# Reading mutations in a nanobody against 5-oxoprolinase subunit A

The target is 5-oxoprolinase subunit A from Actinomycetes, possibly a single domain of it. Its binding site combines a stretch of helix with neighboring loops.

Target sequence: MDLNSDLGEGFGQWRLGDDEALLDVVTSANVACGFHAGDPSIMRRVCARAAESGVAVGAQVSYRDLAGFGRRFIDVEPAELTADVLYQLGALEAFARVAGSRVRYVKPHGALYNTIVAHEEQAAAVVQAVVEYDRDLPVLGLPGSAWLRLADEAGLTTVAEAFADREYTPQGTLVSRRLPGAVLHDADEIARRCVAMATGEPVTDVEGGLLRLSPESICVHGDTQGAVQIARRVREALTTAGVALAPFAA

Starting nanobody (VHH): EVQLVESGGGVVQPGRSLRLSCAASGFTVKYYEMHWVRQAPGKGLEWIGNIDIVGNAFYNPSLKSLVTISRDDSTNTLYLQMNSLRAEDTAIYYCARDNVDGYGDNGLDNLDSWGKGTLVTVSS

Computed backbone of the complex, before any changes:
């Protein structure tokens, strides 16, 4: 099973999460590419540390929205979005290569990730960027999204993920953060859900029904209080349950 | 230009149902999280619920059984269905657009475009 997390999300003097501690836990790092967070010095440091730890580096591509941390929808023209994604891929690749590694996958960030679940024109624009850049580059996303469907139709390898600390609707989409309980904070509950996901057992959806997610990667968030402790508990629980931990990408 | 225009308000008897409409122009409704919010006389703003870009609706738990949010993509229109209306449902009802994804902080101060509202009065 792969564990992924967002990393490199600082900018200048600003820091978000504990990149060093998360690199000891995860098998894949979604590294910020400079449009929502991250700067050249941070990208260089995170790529070097990921290579030292044997963690696969993925491009965490976003809208051009530093001020909003990429969490705002932007009705950008598809061709401009394609170019923005290509730029971010190239920027991160330079630092991955200097560290003796390569960018191994793509996972969109924030509003872009959520938008391309349903927005077919922007989903196609992101797919087009990956196709133009490297057809062998796998893409990570939500099962049933337009993002993964259009990527598959374009011949890209798709990887389905689930979120360790989020409630799901009966349709397998994420519950709105506005609702109480949409974000889980109890490490033991999160760990039990991850073991269920990794072993093909169902999880409970927000309406009390059973939902089989069967992800190829589990996302652990690094920006919540106690996030590193939660990520460590998840890793320990998966290991205890006999689940092998390895990046999905070579 | 982004515009939201609510309609369907008026005087209605207790126990009746009412459907409010929000006609949107200058943007495509289905690509945004859309919200209904109300303000009763002398009170603050109360979030009623939203509908996300995949069509899932989420409601204020205190109103969940009384309201339904839907949208019609062909007319670029958002709806609020209210049932079993009570005098305490008297308020100005607003639709609003959210420019923050479903994973971010979604406080009412993050709604970037609001309609002018439509008044609903529930009285005998």
């Amino acid at each position: 099973m792969d564990l992924n997390s967002d990393l490199g999300e600082g900018f200048g003097q600003w820091r978000l999460g504990d990149d060093e501690a998360l690199l000891d836990v995860v098998t894949s790092a979604n590294v910020a590419c400079g449009f929502h967070a991250g700067d050249p010095s941070i990208m260089r440091r995170v790529c070097a540390r990921a290579a030292e730890s044997g963690v696969a580096v993925g491009a965490q591509v976003s809208y051009r929205d530093l001020a909003g941390f990429g969490r705002r929808f932007i009705d950008v023209e598809p061709a401009e979005l394609t170019a923005d994604v290509l730029y971010q891929l190239g920027a991160l690749e330079a630092f991955a290569r200097v560290a003796g590694s390569r960018v191994r996958y793509v996972k969109p960030h924030g509003a872009l990730y959520n938008t391309i679940v349903a927005h077919e024109e922007q989903a196609a624009a992101v797919v087009q960027a990956v196709v133009e850049y490297d057809r062998d580059l796998p893409v990570l996303g939500l099962p049933g999204s337009a993002w993964l469907r259009l990527a598959d139709e374009a011949g890209l390898t798709t990887v389905a993920e689930a979120f360790a600390d989020r409630e799901y609707t009966p349709q397998g989409t994420l519950v709105s953060r506005r609702l109480p309980g949409a974000v889980l904070h109890d490490a033991d509950e999160i760990a039990r859900r991850c073991v269920a996901m990794a072993t093909g057992e169902p999880v409970t959806d927000v309406e009390g029904g059973l939902l089989r997610l069967s992800p190829e990667s589990i996302c652990v968030h690094g920006d919540t209080q106690g996030a590193v402790q939660i990520a460590r508990r998840v890793r320990e629980a998966l290991t205890t349950a006999g689940v092998a931990l390895a990046p999905f990408a070579a | 230009e982004v515009q939201l225009v609510e309609s369907g308000g008026g005087v209605v008897q207790p126990g009746r149902s009412l459907r409010l409409s929000c006609a949107a122009s200058g943007f495509t409704v289905k690509y945004y999280e859309m919200h209904w919010v109300r303000q009763a006389p002398g009170k603050g703003l109360e979030w009623i619920g939203n509908i996300d870009i995949v069509g899932n609706a989420f409601y204020n738990p205190s109103l969940k059984s009384l309201v339904t949010i839907s949208r019609d993509d062909s007319t670029n229109t958002l709806y609020l269905q209210m049932n079993s209306l009570r005098a305490e449902d008297t308020a100005i009802y607003y639709c609003a657009r959210d420019n923050v994804d479903g994973y971010g902080d979604n406080g009412l101060d993050n709604l970037d475009s609001w309609g002018k509202g439509t008044l609903v009065t529930v009285s005998s």

Numbering runs sequentially along each chain and follows no antibody scheme. On the target, the helix presents A111, N114, T115 and A118, one loop carries R71, R72 and F73, and another spans T169 to L179.

All structures and effects on binding here are computed, so they are plausible guesses and not measurements. Every mutation is in the binder, and each mutant is built on and compared with the current lead, initially the starting nanobody.

## 1. D101→N

Problem: Up, down or flat: how does D101→N affect predicted binding?

Solution: Up. In CDR3, aspartate lies against target G110, A111 and N114 and hydrogen-bonds to the backbones of R71 and A111. Asparagine instead bonds to N114 and T115, suggesting that this uncharged stretch of helix prefers a neutral partner. This mutant becomes the current lead.

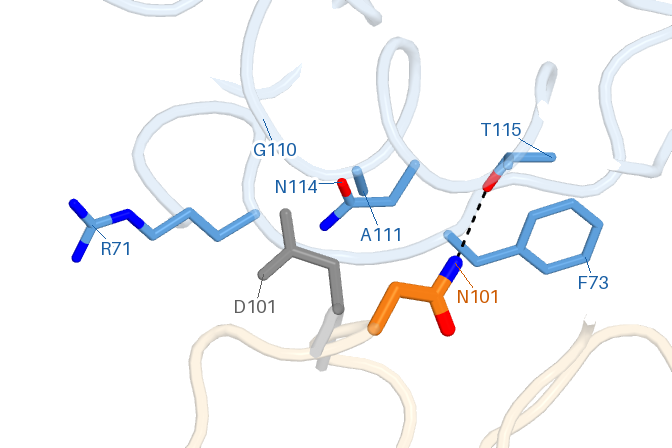
D101→N is shown with target R71, A111, N114 and T115, with the old side chain gray, the new one orange and target residues blue. Here and below, any dashes link polar atoms that lie close in one sampled model; the text follows the consensus of the predictions, so the two can differ.

## 2. N99→Y + N110→G

Problem: True or false: N99→Y + N110→G is expected to cost some binding.

Solution: False; predicted binding improves. In CDR3, Y99 keeps the backbone hydrogen bond to target F73 and adds packing against R72. Binder position 110, previously without steady contact, now grazes target R178, and a backbone bond to that arginine passes from binder D105 to D109. Neither mutation can be credited alone, and both enter the current lead.

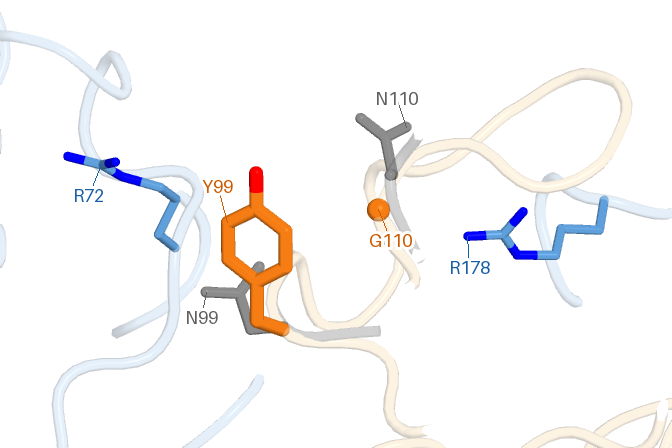
N99→Y + N110→G is shown with target R72 and R178.

## 3. G110→W

Problem: Does predicted binding survive the binder's G110→W intact?

Solution: No, it weakens. Tryptophan, like glycine, only brushes target R178. Binder Y103 gains contacts with N114 and the target's own G110, but binder D109 loses its backbone bond to R178. The bulk may disturb how CDR3 meets that arginine, and glycine stays.

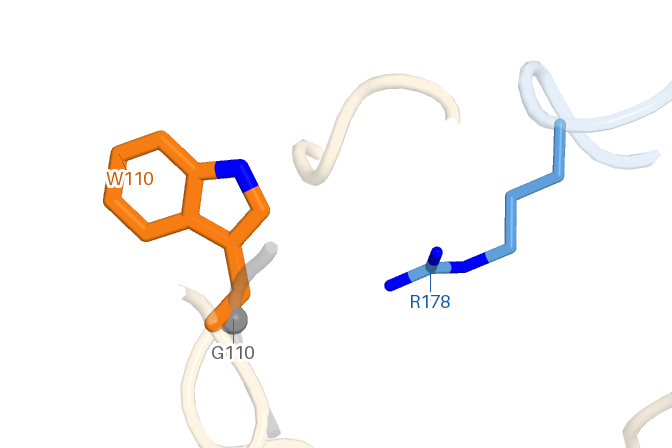
Binder G110→W is shown with target R178.

## 4. D109→T

Problem: What is predicted for binding when the binder carries D109→T?

Solution: It probably stays level. Both residues hydrogen-bond to target R178 through the CDR3 backbone, which may explain why the negative charge is dispensable. The current lead keeps D109.

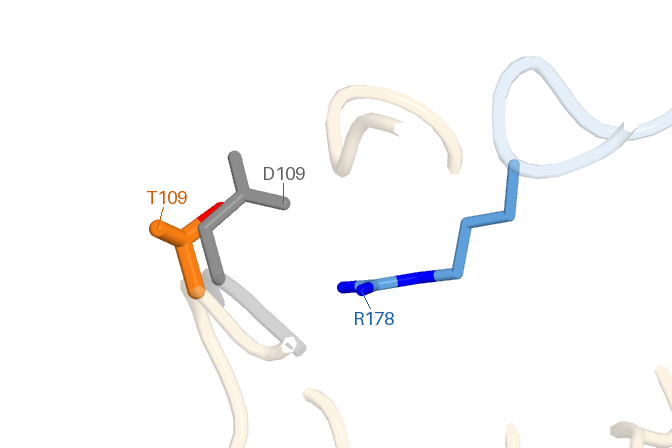
D109→T is shown with target R178.

## 5. Y59→L

Problem: Does Y59→L send modelled binding up or down, or leave it flat?

Solution: Flat. Either side chain at this CDR2 position scarcely reaches target L179. Elsewhere, binder Y99 loses its backbone bond to target F73, while binder N101 gains packing there. The mutation is not carried forward.

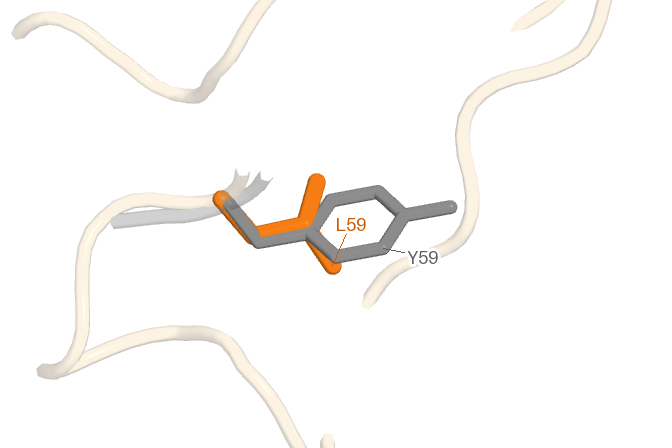
Y59→L is shown, with no target residue near enough to draw.

## 6. N101→D + G104→Y

Problem: True or false: N101→D + G104→Y would lower predicted binding.

Solution: True. D101 regains its backbone bond to target R71 and contacts A111 and N114, but loses the bond to T115. Also in CDR3, G104 skims target R177 and R178, whereas tyrosine skims only R178. Binder Y103 loses its packing on target G110, and binder D109 its bond to R178. Mutant 1 points to the aspartate as a cause, though tyrosine may contribute. Neither is kept.

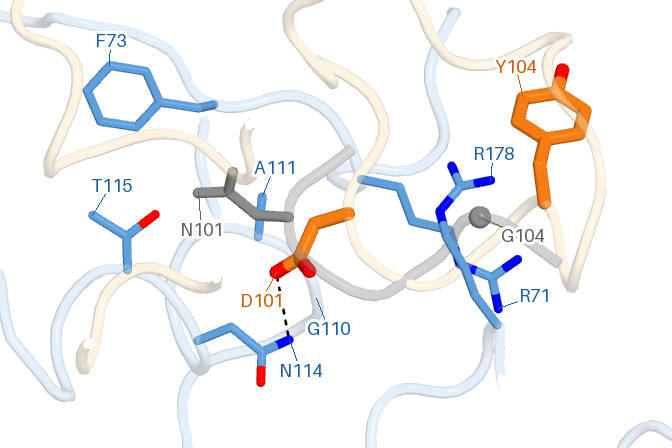
N101→D + G104→Y is shown with target R71, A111, N114, T115 and R178.

## 7. H35→Y

Problem: Is binding expected to survive H35→Y intact?

Solution: No, it is predicted to weaken. Both rings at this CDR1 position rest against target R178. Binder E33 and L111 gain contacts, but binder W47 parts from target R178, F58 parts from target S176, and N101 loses its bond to target N114. The larger ring may unsettle its surroundings, and H35 stays.

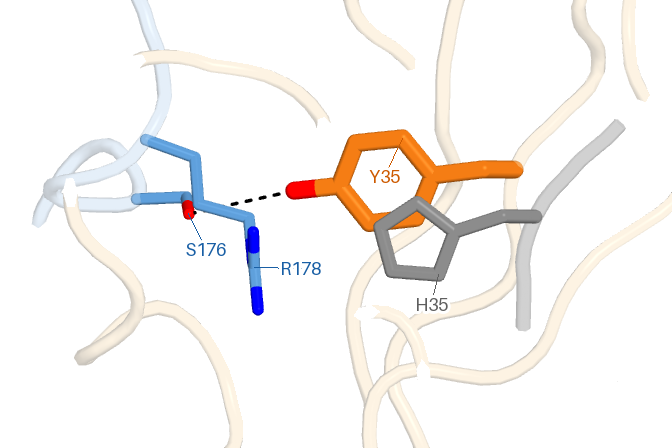
H35→Y is shown with target S176 and R178.

## 8. I53→F

Problem: What happens to modelled binding with I53→F?

Solution: It probably deteriorates. In CDR2, isoleucine fits against T115 and A118 on the target helix. Phenylalanine meets N114 instead, and binder Y99 loses its backbone bond to target F73. The ring seems too large for the original spot, and I53 stays.

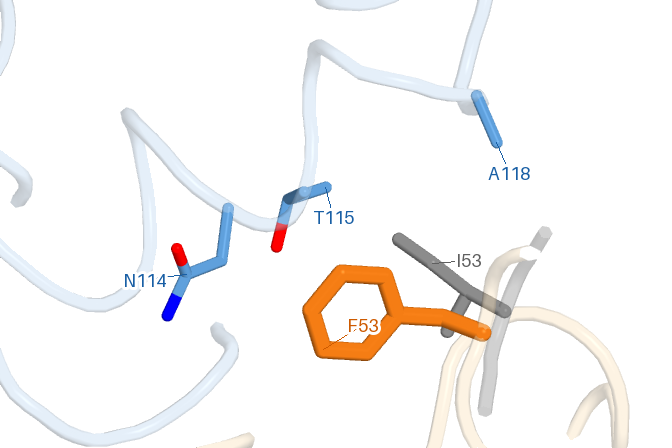
I53→F is shown with target N114, T115 and A118.

## 9. F58→D

Problem: Up, down or flat: where does F58→D take predicted binding?

Solution: Down, by a large margin. This CDR2 phenylalanine spreads across target T169, V175, S176 and L179, while aspartate reaches only L179. The mutant loses packing and probably also pays for placing a charge beside nonpolar side chains. It is set aside.

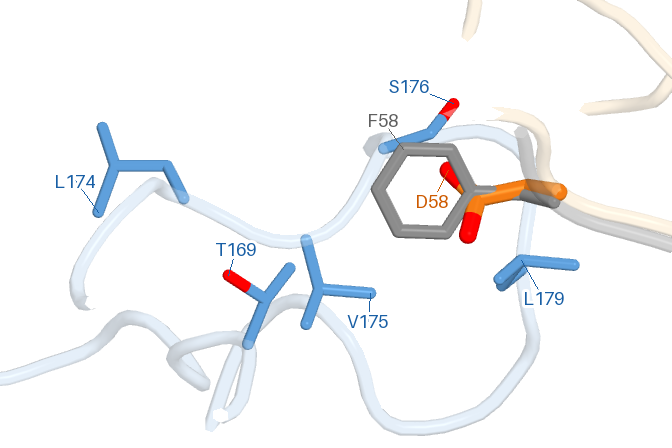
F58→D is shown with target T169, V175, S176 and L179.

## 10. F58→L

Problem: True or false: F58→L is predicted to cost some binding.

Solution: True. Leucine is hydrophobic, yet it too holds only target L179. Binder G104 gains a backbone bond to target R178, while framework W47 loses its packing there. The penalty is milder than with aspartate, suggesting that both nonpolar character and the ring's breadth matter. F58 stays.

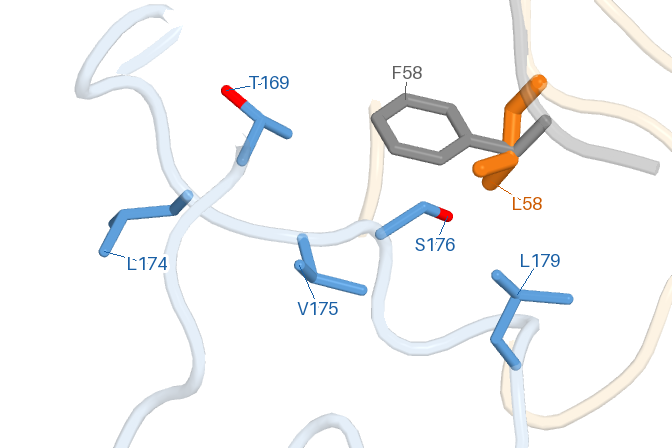
F58→L is shown with target T169, V175, S176 and L179.

## 11. G102→S

Problem: Does computed binding come through G102→S intact?

Solution: No, it weakens. Both residues make only glancing contact with target N114 and R177, so the contacts do not explain the loss. CDR3 may need a backbone shape that glycine adopts more easily. G102 stays.

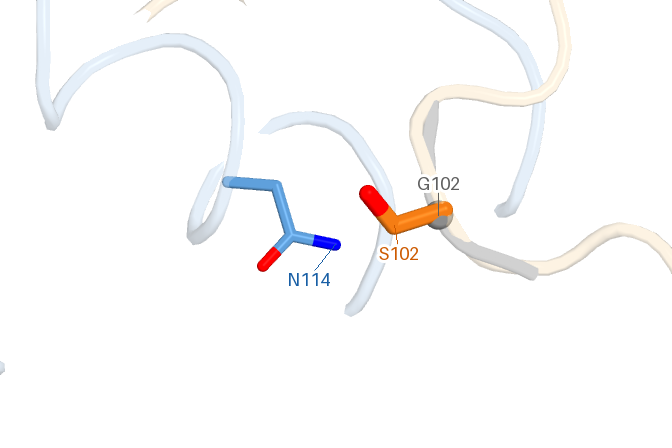
G102→S is shown with target N114.

## 12. V100→W + L108→D

Problem: What is expected of binding when CDR3 carries V100→W + L108→D?

Solution: It probably deteriorates. Valine only brushes target R71 and R178, whereas tryptophan presses against G68, R71 and R72, and binder N101 adds packing on target A111. However, D108 gives up leucine's faint contact with target R178, and binder G107 loses its backbone bond there. Added packing evidently need not help overall, though the loss cannot be assigned to either mutation. Both are dropped.

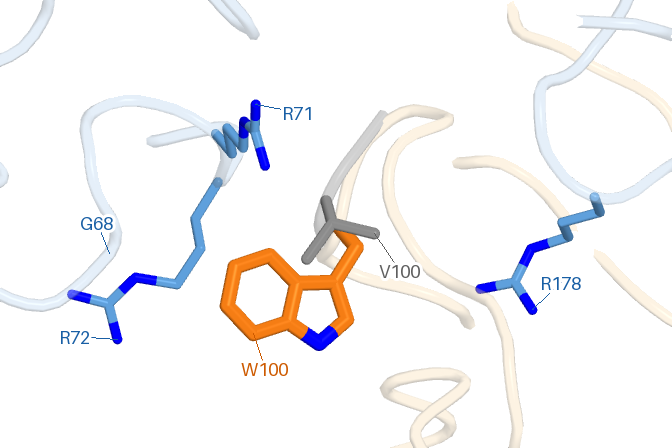
V100→W + L108→D is shown with target G68, R71, R72 and R178.

## 13. I53→L

Problem: Is predicted binding up, down or flat with I53→L?

Solution: Flat. Leucine preserves isoleucine's packing against target T115 and A118, which phenylalanine loses. A medium aliphatic side chain appears to suit this spot. The current lead keeps I53.

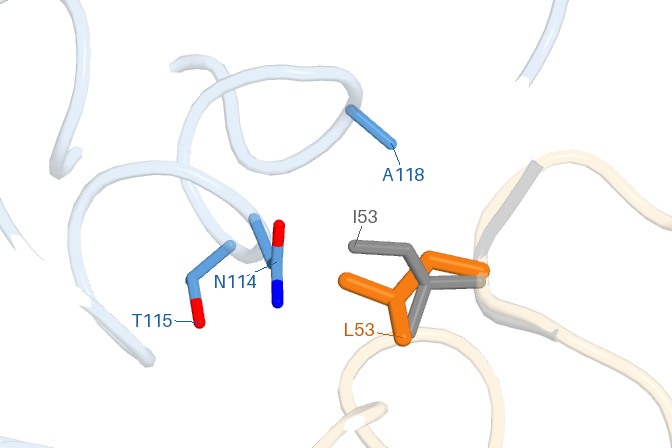
I53→L is shown with target N114, T115 and A118.

## 14. N101→F

Problem: True or false: N101→F would sacrifice some modelled binding.

Solution: False; a gain is predicted. Asparagine's hydrogen bonds to target N114 and T115 give way to ring packing across A111, N114 and T115, and binder V100 settles against target R72. Covering this helix face seems worth more than those bonds, consistent with the order of aspartate, asparagine and phenylalanine from least to most favored. This mutant becomes the current lead.

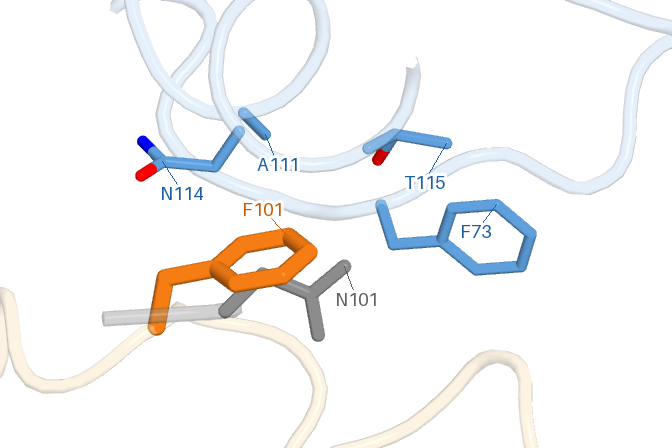
N101→F is shown with target F73, A111, N114 and T115.

## 15. G104→T

Problem: Does predicted binding survive G104→T intact?

Solution: Yes, intact. In the current lead, this CDR3 glycine has no steady target contact, and threonine only grazes target R178. Binder V100 loses its packing on target R72 without evident cost. G104 stays.

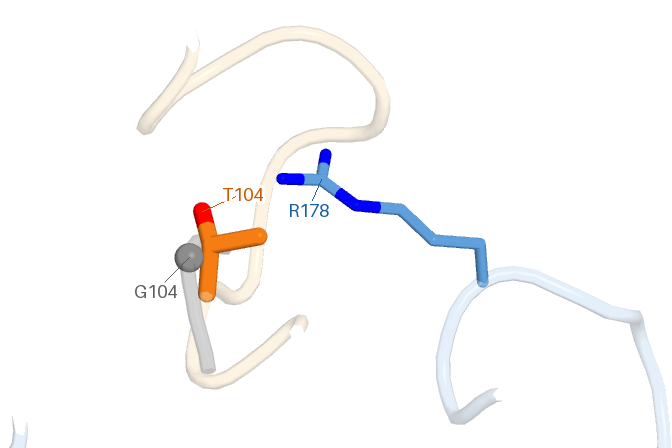
G104→T is shown with target R178.

## What this target wants from a binder

The best design is mutant 14, which carries N99→Y + D101→F + N110→G relative to the start. Its predicted binding is far better than the starting nanobody's, with moderate confidence in the modelled interface.

Final sequence: EVQLVESGGGVVQPGRSLRLSCAASGFTVKYYEMHWVRQAPGKGLEWIGNIDIVGNAFYNPSLKSLVTISRDDSTNTLYLQMNSLRAEDTAIYYCARDYVFGYGDNGLDGLDSWGKGTLVTVSS

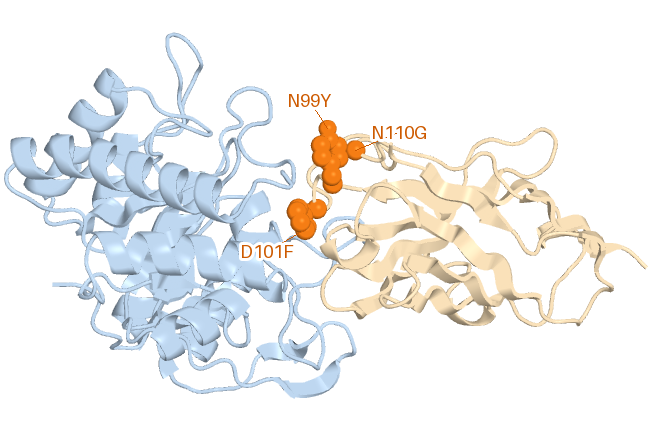
The whole final complex is shown with the target pale blue, the binder pale orange and side chains that differ from the start as orange spheres.

Against the target helix, the predictions favor an aromatic ring at binder position 101 and isoleucine or leucine at 53. They favor phenylalanine at 58 to cover the target loop around V175 and L179. Binder Y99 and Y32 meet the target loop carrying R72 and F73, though Y99's benefit is seen only together with glycine at 110.

Target R178 is held by a salt bridge from binder D98, which is never varied, by packing from H35, and by backbone bonds from G107 and D109. Binder positions 59, 104 and 109 tolerate leucine, threonine and threonine, respectively.

The predictions favor keeping binder G102 and avoiding aspartate at 58 or 101, leucine at 58, and bulkier aromatic side chains at 35, 53 or 110.